# Side-chain swaps in a minibinder against a probable replicative DNA helicase

The target is a probable replicative DNA helicase from Mycobacteriales, or possibly one domain of it.

Target sequence: MTSDLSDETPQSDVEDYSATLDIEAQMLCSLLWTPTGRVASVMKDLTPEDFYQPVHAALFEVIAGLIAAGEPHSGAYVLMTLQRDGRTSGHIGKQMVTTLTQLMTIGVPSGALEHYAAAVLTQAYRRGFRTAAKSLAEAAESLPEDQLYEHMCSIGRERRAASQRLQAIRERRAP

Starting binder sequence: SEDEELYREFMRQARDEELFREFMRALRNDPRFRRFARKIREAKTPREALNYLLFALLLFKILR

This is the structural model for those sequences.
Amino acid sequence: MTSDLSDETPQSDVEDYSATLDIEAQMLCSLLWTPTGRVASVMKDLTPEDFYQPVHAALFEVIAGLIAAGEPHSGAYVLMTLQRDGRTSGHIGKQMVTTLTQLMTIGVPSGALEHYAAAVLTQAYRRGFRTAAKSLAEAAESLPEDQLYEHMCSIGRERRAASQRLQAIRERRAP
Amino acid sequence: SEDEELYREFMRQARDEELFREFMRALRNDPRFRRFARKIREAKTPREALNYLLFALLLFKILR
Repeated sequence: MTSDLSDETPQSDVEDYSATLDIEAQMLCSLLWTPTGRVASVMKDLTPEDFYQPVHAALFEVIAGLIAAGEPHSGAYVLMTLQRDGRTSGHIGKQMVTTLTQLMTIGVPSGALEHYAAAVLTQAYRRGFRTAAKSLAEAAESLPEDQLYEHMCSIGRERRAASQRLQAIRERRAP
Repeated sequence: SEDEELYREFMRQARDEELFREFMRALRNDPRFRRFARKIREAKTPREALNYLLFALLLFKILR
């Protein structure tokens, strides 16, 4: 008499769960489902560099290119663009396809695109100060002494521009 | 309209009857694609349903 208990219960939704908790993923998902007539104001204040994950930045760049060309930018058209451009193979290409698939399985977001965009920019804004501190620390070790002050001023101008972008998106979100 | 363009593009992508039959079987039986079948059934608008349908077909062609 033998008795073995099966304890295998695969968790097939782990990737969907992670994407649902990822604000960048939610923003890109919202963008994929937002009609072209409603994306222009958000798109002028975001850049690929605002995304922490490189694959999100790459997908944003594809979406932005479609919008700028006056072409549809929903998930199916983004995937078609990747395939047409030969960007679905190799390590990077497979990562883009997998991530885009995860975005599609989140579902259609109920929130306004502007809300998600403001959240992404808020995270990027705060992250930018960490990057600025690291850049200054590196400059202290490697740049000629007579270049340090201008480097600091250049960082300050970039941080002010980032603040202005964040303010612009938040003002468009107002009721 | 975007709905009409999505449908036209789906028909173009599904012109190979044997590929289309394989795709329809995957929507029924393959766990990777059954989730898309659910999304299509639950879609609130034709645009949503057609986007999921076309996306799933394109993904099927990439993964087969």

All structures and binding effects here are model predictions, and experiments might show otherwise.

## N51A/F55M

The first design makes two swaps in helix 4 of the starting binder, which serves as the template, the best design so far. Binder N51 rests against target W33 and hydrogen-bonds to S74. Binder F55 sits in a largely hydrophobic patch formed by target G75, A76, L79, L100, T101 and M104.

The prediction for this pair is reduced binding, and the template stands. A51 still touches W33 but cannot bond to S74, while M55 reaches only L79, L100 and M104. Binder K39 and R47 also lose hydrogen bonds to the target backbone. Either swap could be responsible.

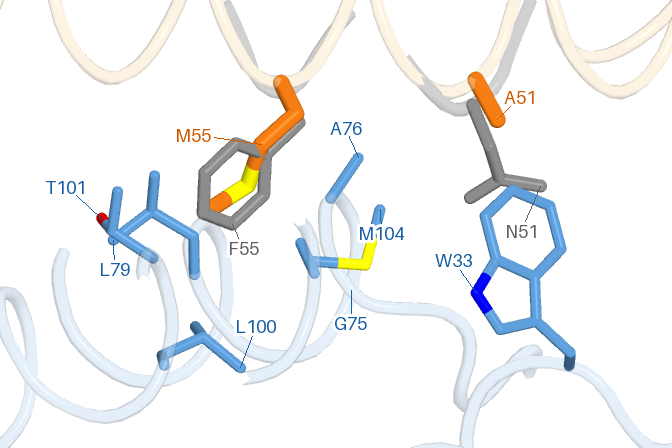
N51A/F55M, with old side chains in gray, new ones in orange and target residues, including W33, L79, L100 and M104, in blue. Throughout, dashed lines are the polar contacts of just the one model drawn; the text follows the consensus of the predictions, so the two can differ.

## F55V

Binder F55 now changes alone, trading the ring that spans the hydrophobic patch for a small, branched valine.

Grafting F55V onto the template leaves its predicted grip on the target about the same, and the swap is not kept. V55 touches only target A76 and M104, and binder K39 and R47 again lose their hydrogen bonds. The contacts do not explain why these losses cost so little.

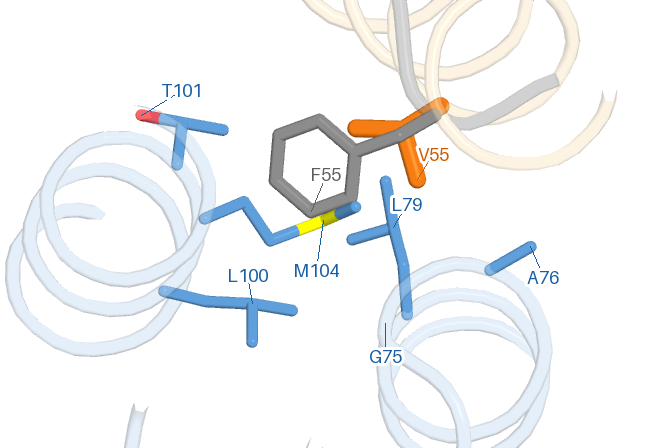
F55V beside target G75, A76, L79, L100, T101 and M104.

## L59D

Binder L59, in helix 4, only grazes target L79, V97 and T101. Aspartate replaces its hydrocarbon with a short, charged side chain.

With L59D in place, the template is predicted to be the better binder by far. The variant cannot be placed reliably on the target, so its contacts are unknown. A carboxylate is probably costly in these nonpolar surroundings, and the leucine may also support the binder's own fold.

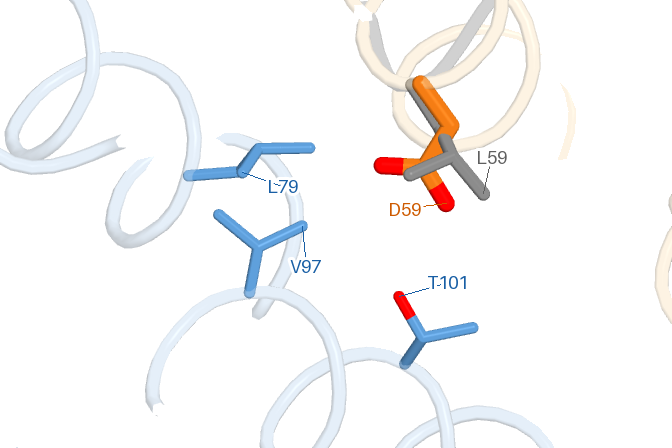
L59D, laid onto the template's pose, near target L79, V97 and T101.

## L59N

The same binder leucine, at the fringe of target L79, V97 and T101, becomes asparagine, which is polar but uncharged.

Once L59N is introduced, the modelled interaction weakens sharply, and L59 stays. Again no dependable binding arrangement emerges. Charge alone therefore seems not to explain the aspartate result, and the loss of hydrophobic bulk is the likelier common cause.

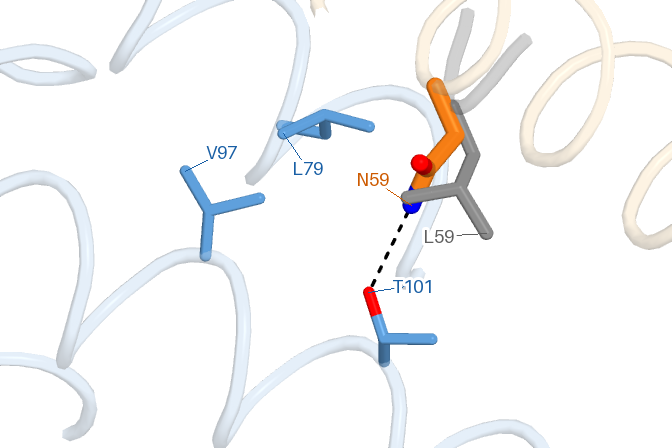
L59N near target L79, V97 and T101.

## Y52E

Binder Y52, in helix 4, lies against target W33 and M104 and hydrogen-bonds to the backbone of M104. This design substitutes glutamate.

The computed verdict is that Y52E reduces binding, so the tyrosine remains. E52 keeps W33 but loses M104 altogether. Binder E48 also leaves target V108, and binder K39 loses its bond to target T105. The broad ring probably bridges the tryptophan and methionine in a way that a flexible, charged chain cannot.

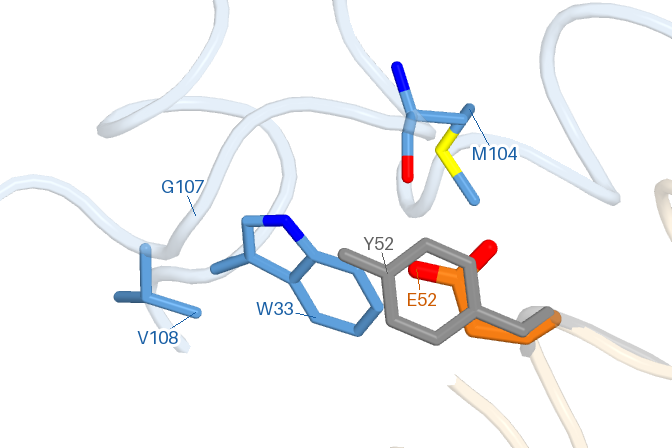
Y52E among target W33, M104, G107 and V108.

## E48Q/L59G

Both swaps fall in helix 4. Binder E48, which leans on target W33 and V108, loses its charge, while binder L59 loses the side chain that skirts target L79, V97 and T101.

Grafting the pair onto the template greatly loosens its predicted grip, and neither is kept. The bound arrangement is too uncertain to read. Glycine removes hydrophobic bulk and tends to destabilize helices, so L59G is the natural suspect given the other swaps there, but a share for E48Q cannot be excluded.

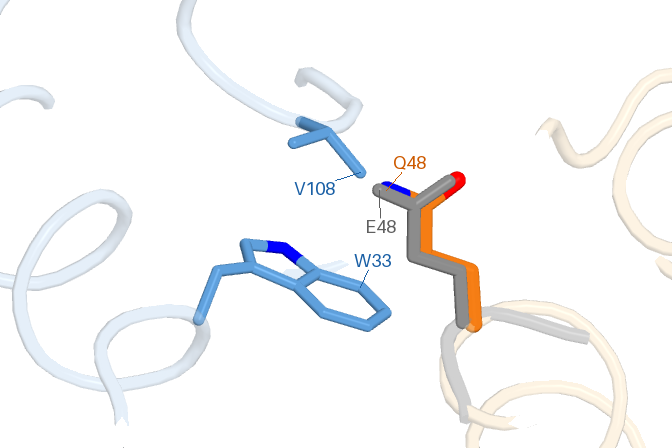
The E48Q swap beside target W33 and V108.

## R47K

Binder R47, in helix 4, donates a hydrogen bond to the backbone of target W33. Lysine keeps the positive charge on a slightly shorter side chain.

If R47K is made, the variant is expected to roughly match the template, which stays as it is. K47 forms no lasting contact with the target. The arginine's bond thus appears to be worth little, perhaps because water can satisfy the same backbone group.

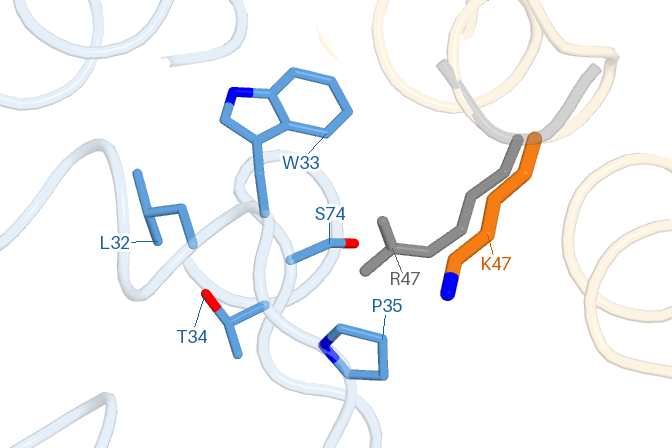
R47K near target L32, W33, T34, P35 and S74.

## K39R

In helix 3, binder K39 touches target T105 and hydrogen-bonds to its backbone. The swap replaces its amine with the flat guanidinium group of arginine.

Once K39R is introduced, the predicted interaction strengthens, and this design becomes the template. R39 bonds to the backbones of target T105 and I106 and lies against G107. Binder F36 gains contact with target M104 and T105, although binder Y52 loses its bond to M104. Arginine's spread of hydrogen-bond donors probably suits the carbonyls left available where the target helix gives way to a loop.

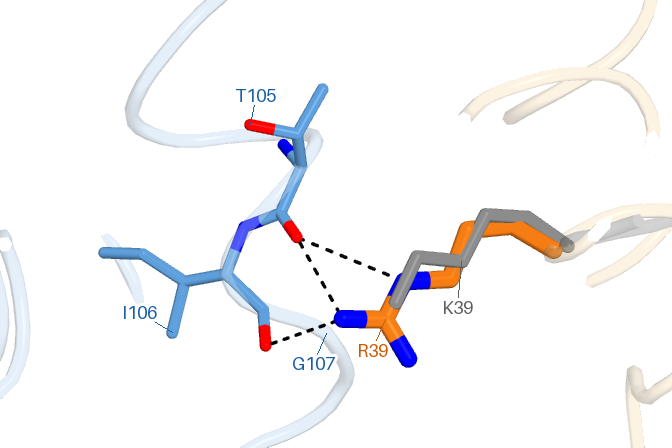
K39R beside target T105, I106 and G107.

## E9H/F36N

Binder E9, in helix 1, touches target M80. Binder F36, in helix 3, now covers target T101, M104 and T105. They become histidine and asparagine, respectively.

The prediction for E9H/F36N is weaker binding, and the pair is set aside. H9 keeps M80 and adds target Y77, whereas N36 only brushes T101 and T105. Losing the phenyl ring's nonpolar cover plausibly outweighs the contacts gained, though neither swap is tested alone.

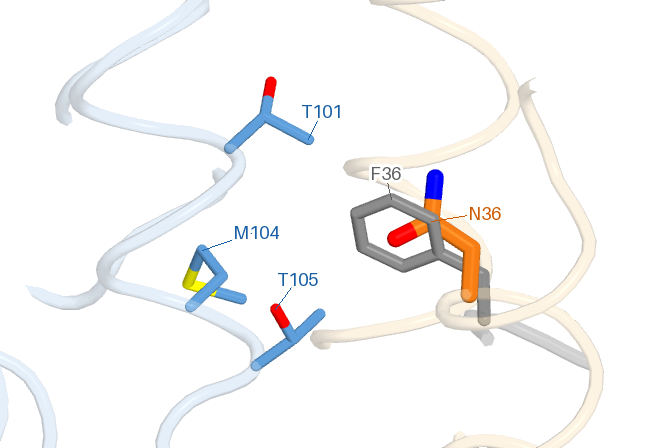
The F36N swap facing target T101, M104 and T105.

## L58T

Binder L58, in helix 4, meets target A76, L79 and M80. Threonine is smaller and carries a hydroxyl beside its methyl group.

Grafting L58T onto the template improves its modelled grip, and the swap is carried forward with K39R. T58 keeps L79 and M80 but gives up A76, while binder L54 now reaches M80. A shorter side chain may let the helix settle more comfortably against the target. No new hydrogen bond to the target accounts for the gain.

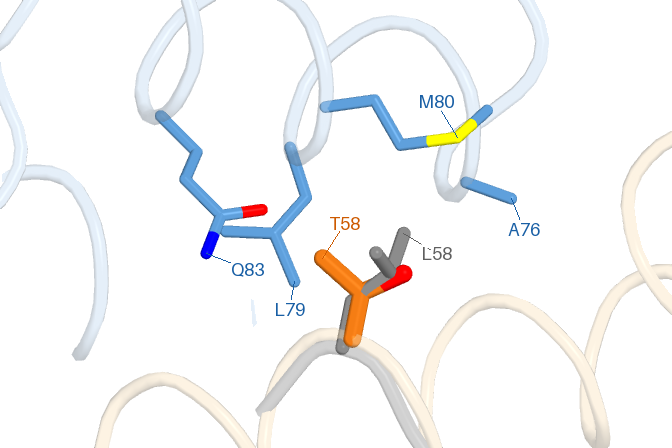
L58T among target A76, L79, M80 and Q83.

## E5R

Binder E5, in helix 1, makes only glancing contact with target P72 and Y77. Arginine reverses its charge.

With E5R in place, the design is predicted to bind about as well as the template, and it is not adopted. R5 rests on P72, and a backbone hydrogen bond links it to Y77. These contacts seem peripheral, and may barely repay the cost of ordering a long side chain.

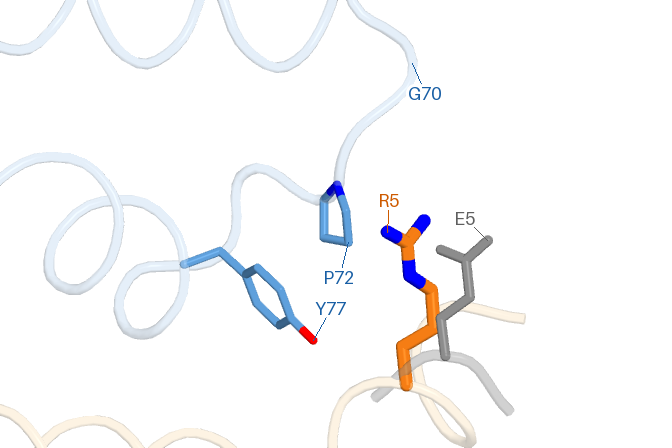
E5R near target G70, P72 and Y77.

## R32L

Binder R32, in helix 3, has no consistent partner on the target. This design puts a nonpolar leucine there.

Once R32L is introduced, the computed interaction persists essentially unaltered, and R32 stays. Both L32 and binder L59 now lie against target T101. The added contact may bury too little surface to matter.

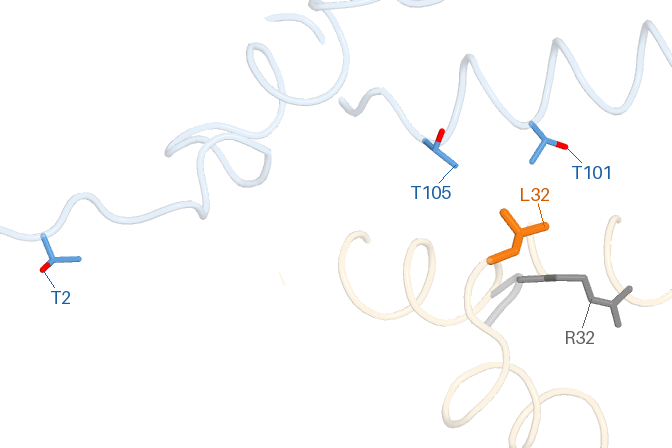
R32L near target T2, T101 and T105.

## E5N

Binder E5, on the margin of target P72 and Y77, next becomes the shorter, neutral asparagine.

The predicted call is that E5N does essentially nothing to binding, so the template stands. N5 merely skims Y77, which suggests that the glutamate's charge and reach contribute little.

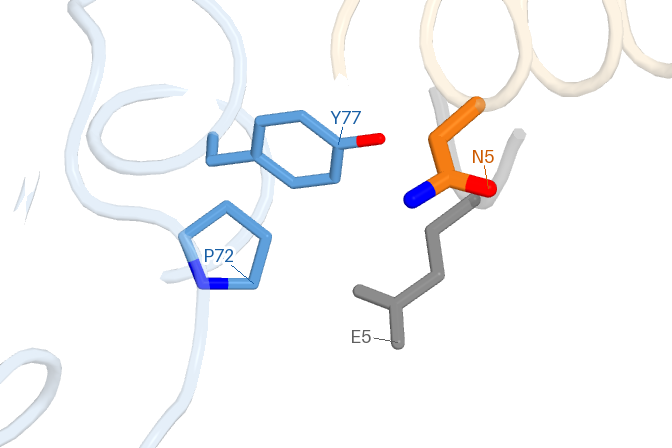
E5N beside target P72 and Y77.

## E5Y

Tyrosine brings an aromatic ring to the same binder position, where glutamate lightly touches target P72 and Y77.

Grafting E5Y onto the template leaves its expected grip about the same, and E5 is retained. Y5 lies against P72. Aromatic rings often pair well with proline, but this site is probably too exposed for the choice of side chain to count.

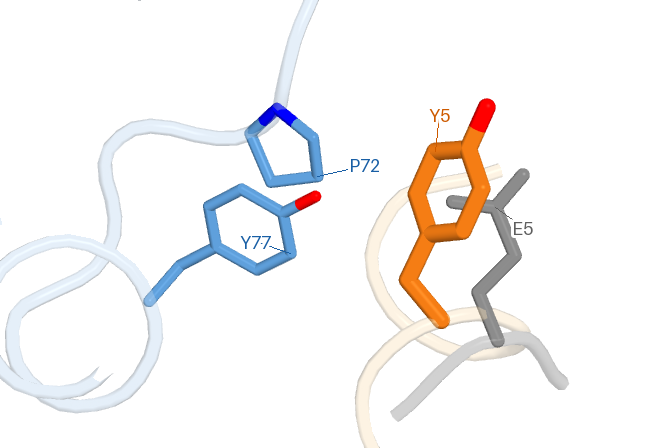
E5Y beside target P72 and Y77.

## R41A/N51E

Binder R41, in helix 3, makes no sustained contact with the target. Binder N51, in helix 4, touches target W33 and hydrogen-bonds to S74. Both swaps shift the binder's charge in the negative direction.

If R41A/N51E is made, the template is predicted to be outperformed, so this design takes its place. A41 stays clear of the target, and E51 has the same partners as N51, so the contacts do not explain the gain. A carboxylate may accept a stronger bond from S74, or the new residues may steady their helices. Neither swap can be credited alone.

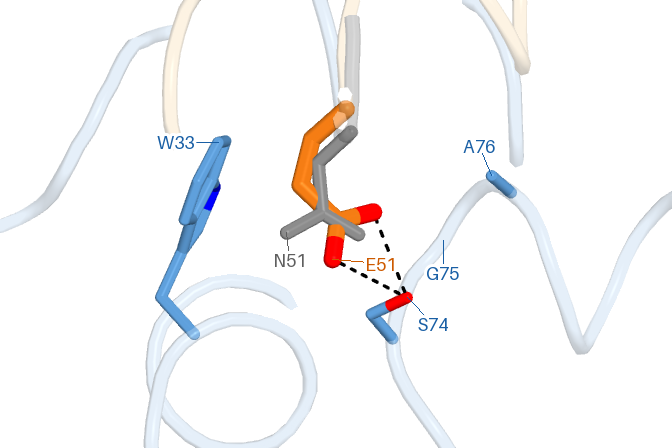
The N51E swap among target W33, S74, G75 and A76.

## F55A

In the updated template, binder F55 still spans target G75, A76, L79, L100, T101 and M104. Alanine cuts it back to a methyl group.

Once F55A is introduced, the modelled interaction weakens greatly, and the swap is dropped. A55 reaches only A76 and M104. Binder Y52 regains its bond to M104, while binder R39 leaves target G107. In this template, such adjustments apparently cannot make up for an underfilled hydrophobic patch.

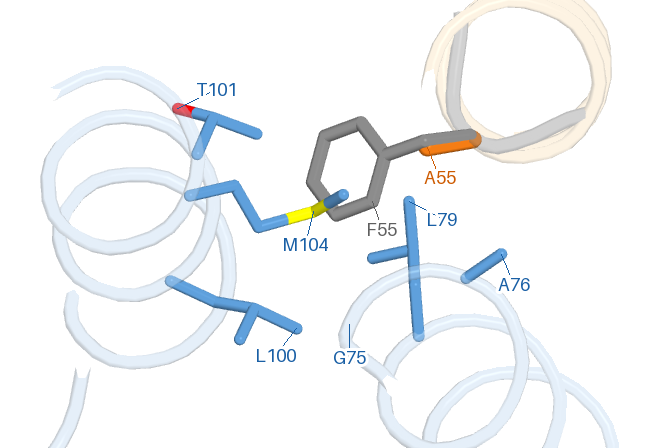
F55A facing target G75, A76, L79, L100, T101 and M104.

## F55V on the current template

Valine again replaces binder F55 in the hydrophobic patch, this time alongside K39R, R41A, N51E and L58T.

The prediction is a large loss of binding, and F55 stays. V55 touches target A76, L79, T101 and M104 but misses G75 and L100. Some hydrogen bonds appear elsewhere, yet binder F36, R39 and E48 lose contact with target M104, G107 and V108, respectively. The same swap is about neutral in the starting binder, so the improved arrangement may depend on the ring in a way that the original does not.

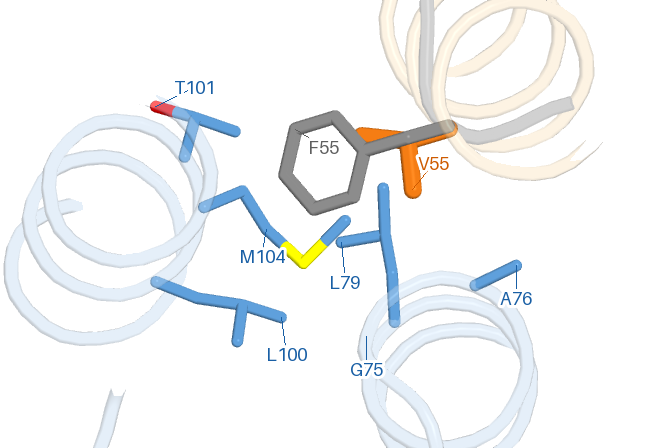
F55V facing target G75, A76, L79, L100, T101 and M104.

## What the target wants from a binder

The best design overall carries K39R/R41A/N51E/L58T. It is predicted to bind far better than the starting binder, and its interface is modelled with confidence.

Final binder sequence: SEDEELYREFMRQARDEELFREFMRALRNDPRFRRFARRIAEAKTPREALEYLLFALTLFKILR

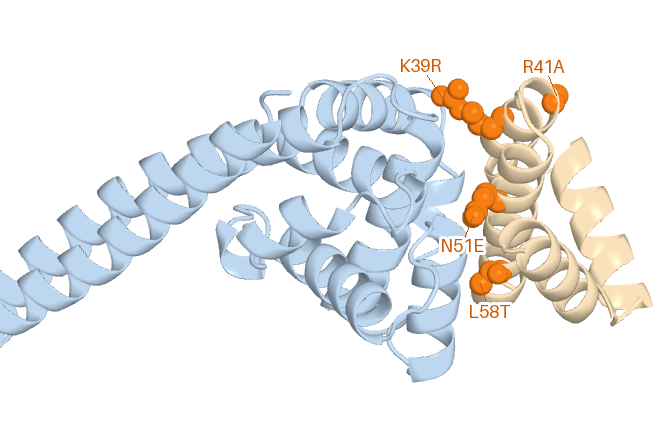
The final complex, with the target in pale blue, the binder in pale orange and side chains that differ from the start as orange spheres.

The predictions favor an interface centered on binder helix 4 and built around aromatic side chains. F55 fills the target patch around A76, L79, L100 and M104, and Y52 bridges target W33 and M104. Binder F36 probably extends this cover from helix 3, though it is changed only in a pair. At binder position 58, the smaller threonine is preferred to leucine.

Around this center, the predictions favor arginine at binder position 39, bonding to the target backbone at T105 and I106. They also favor glutamate at 51, bonding to target S74, when it comes with alanine at 41. Binder positions 5, 32 and 47 are indifferent to the swaps tried, even when contacts appear or vanish.

The models argue against glutamate at 52, small side chains at 55 in the improved binder, and polar residues or probably glycine at 59, where leucine matters despite its slight contact with the target. They also caution against assuming that a swap tolerated in one template will be tolerated in the next.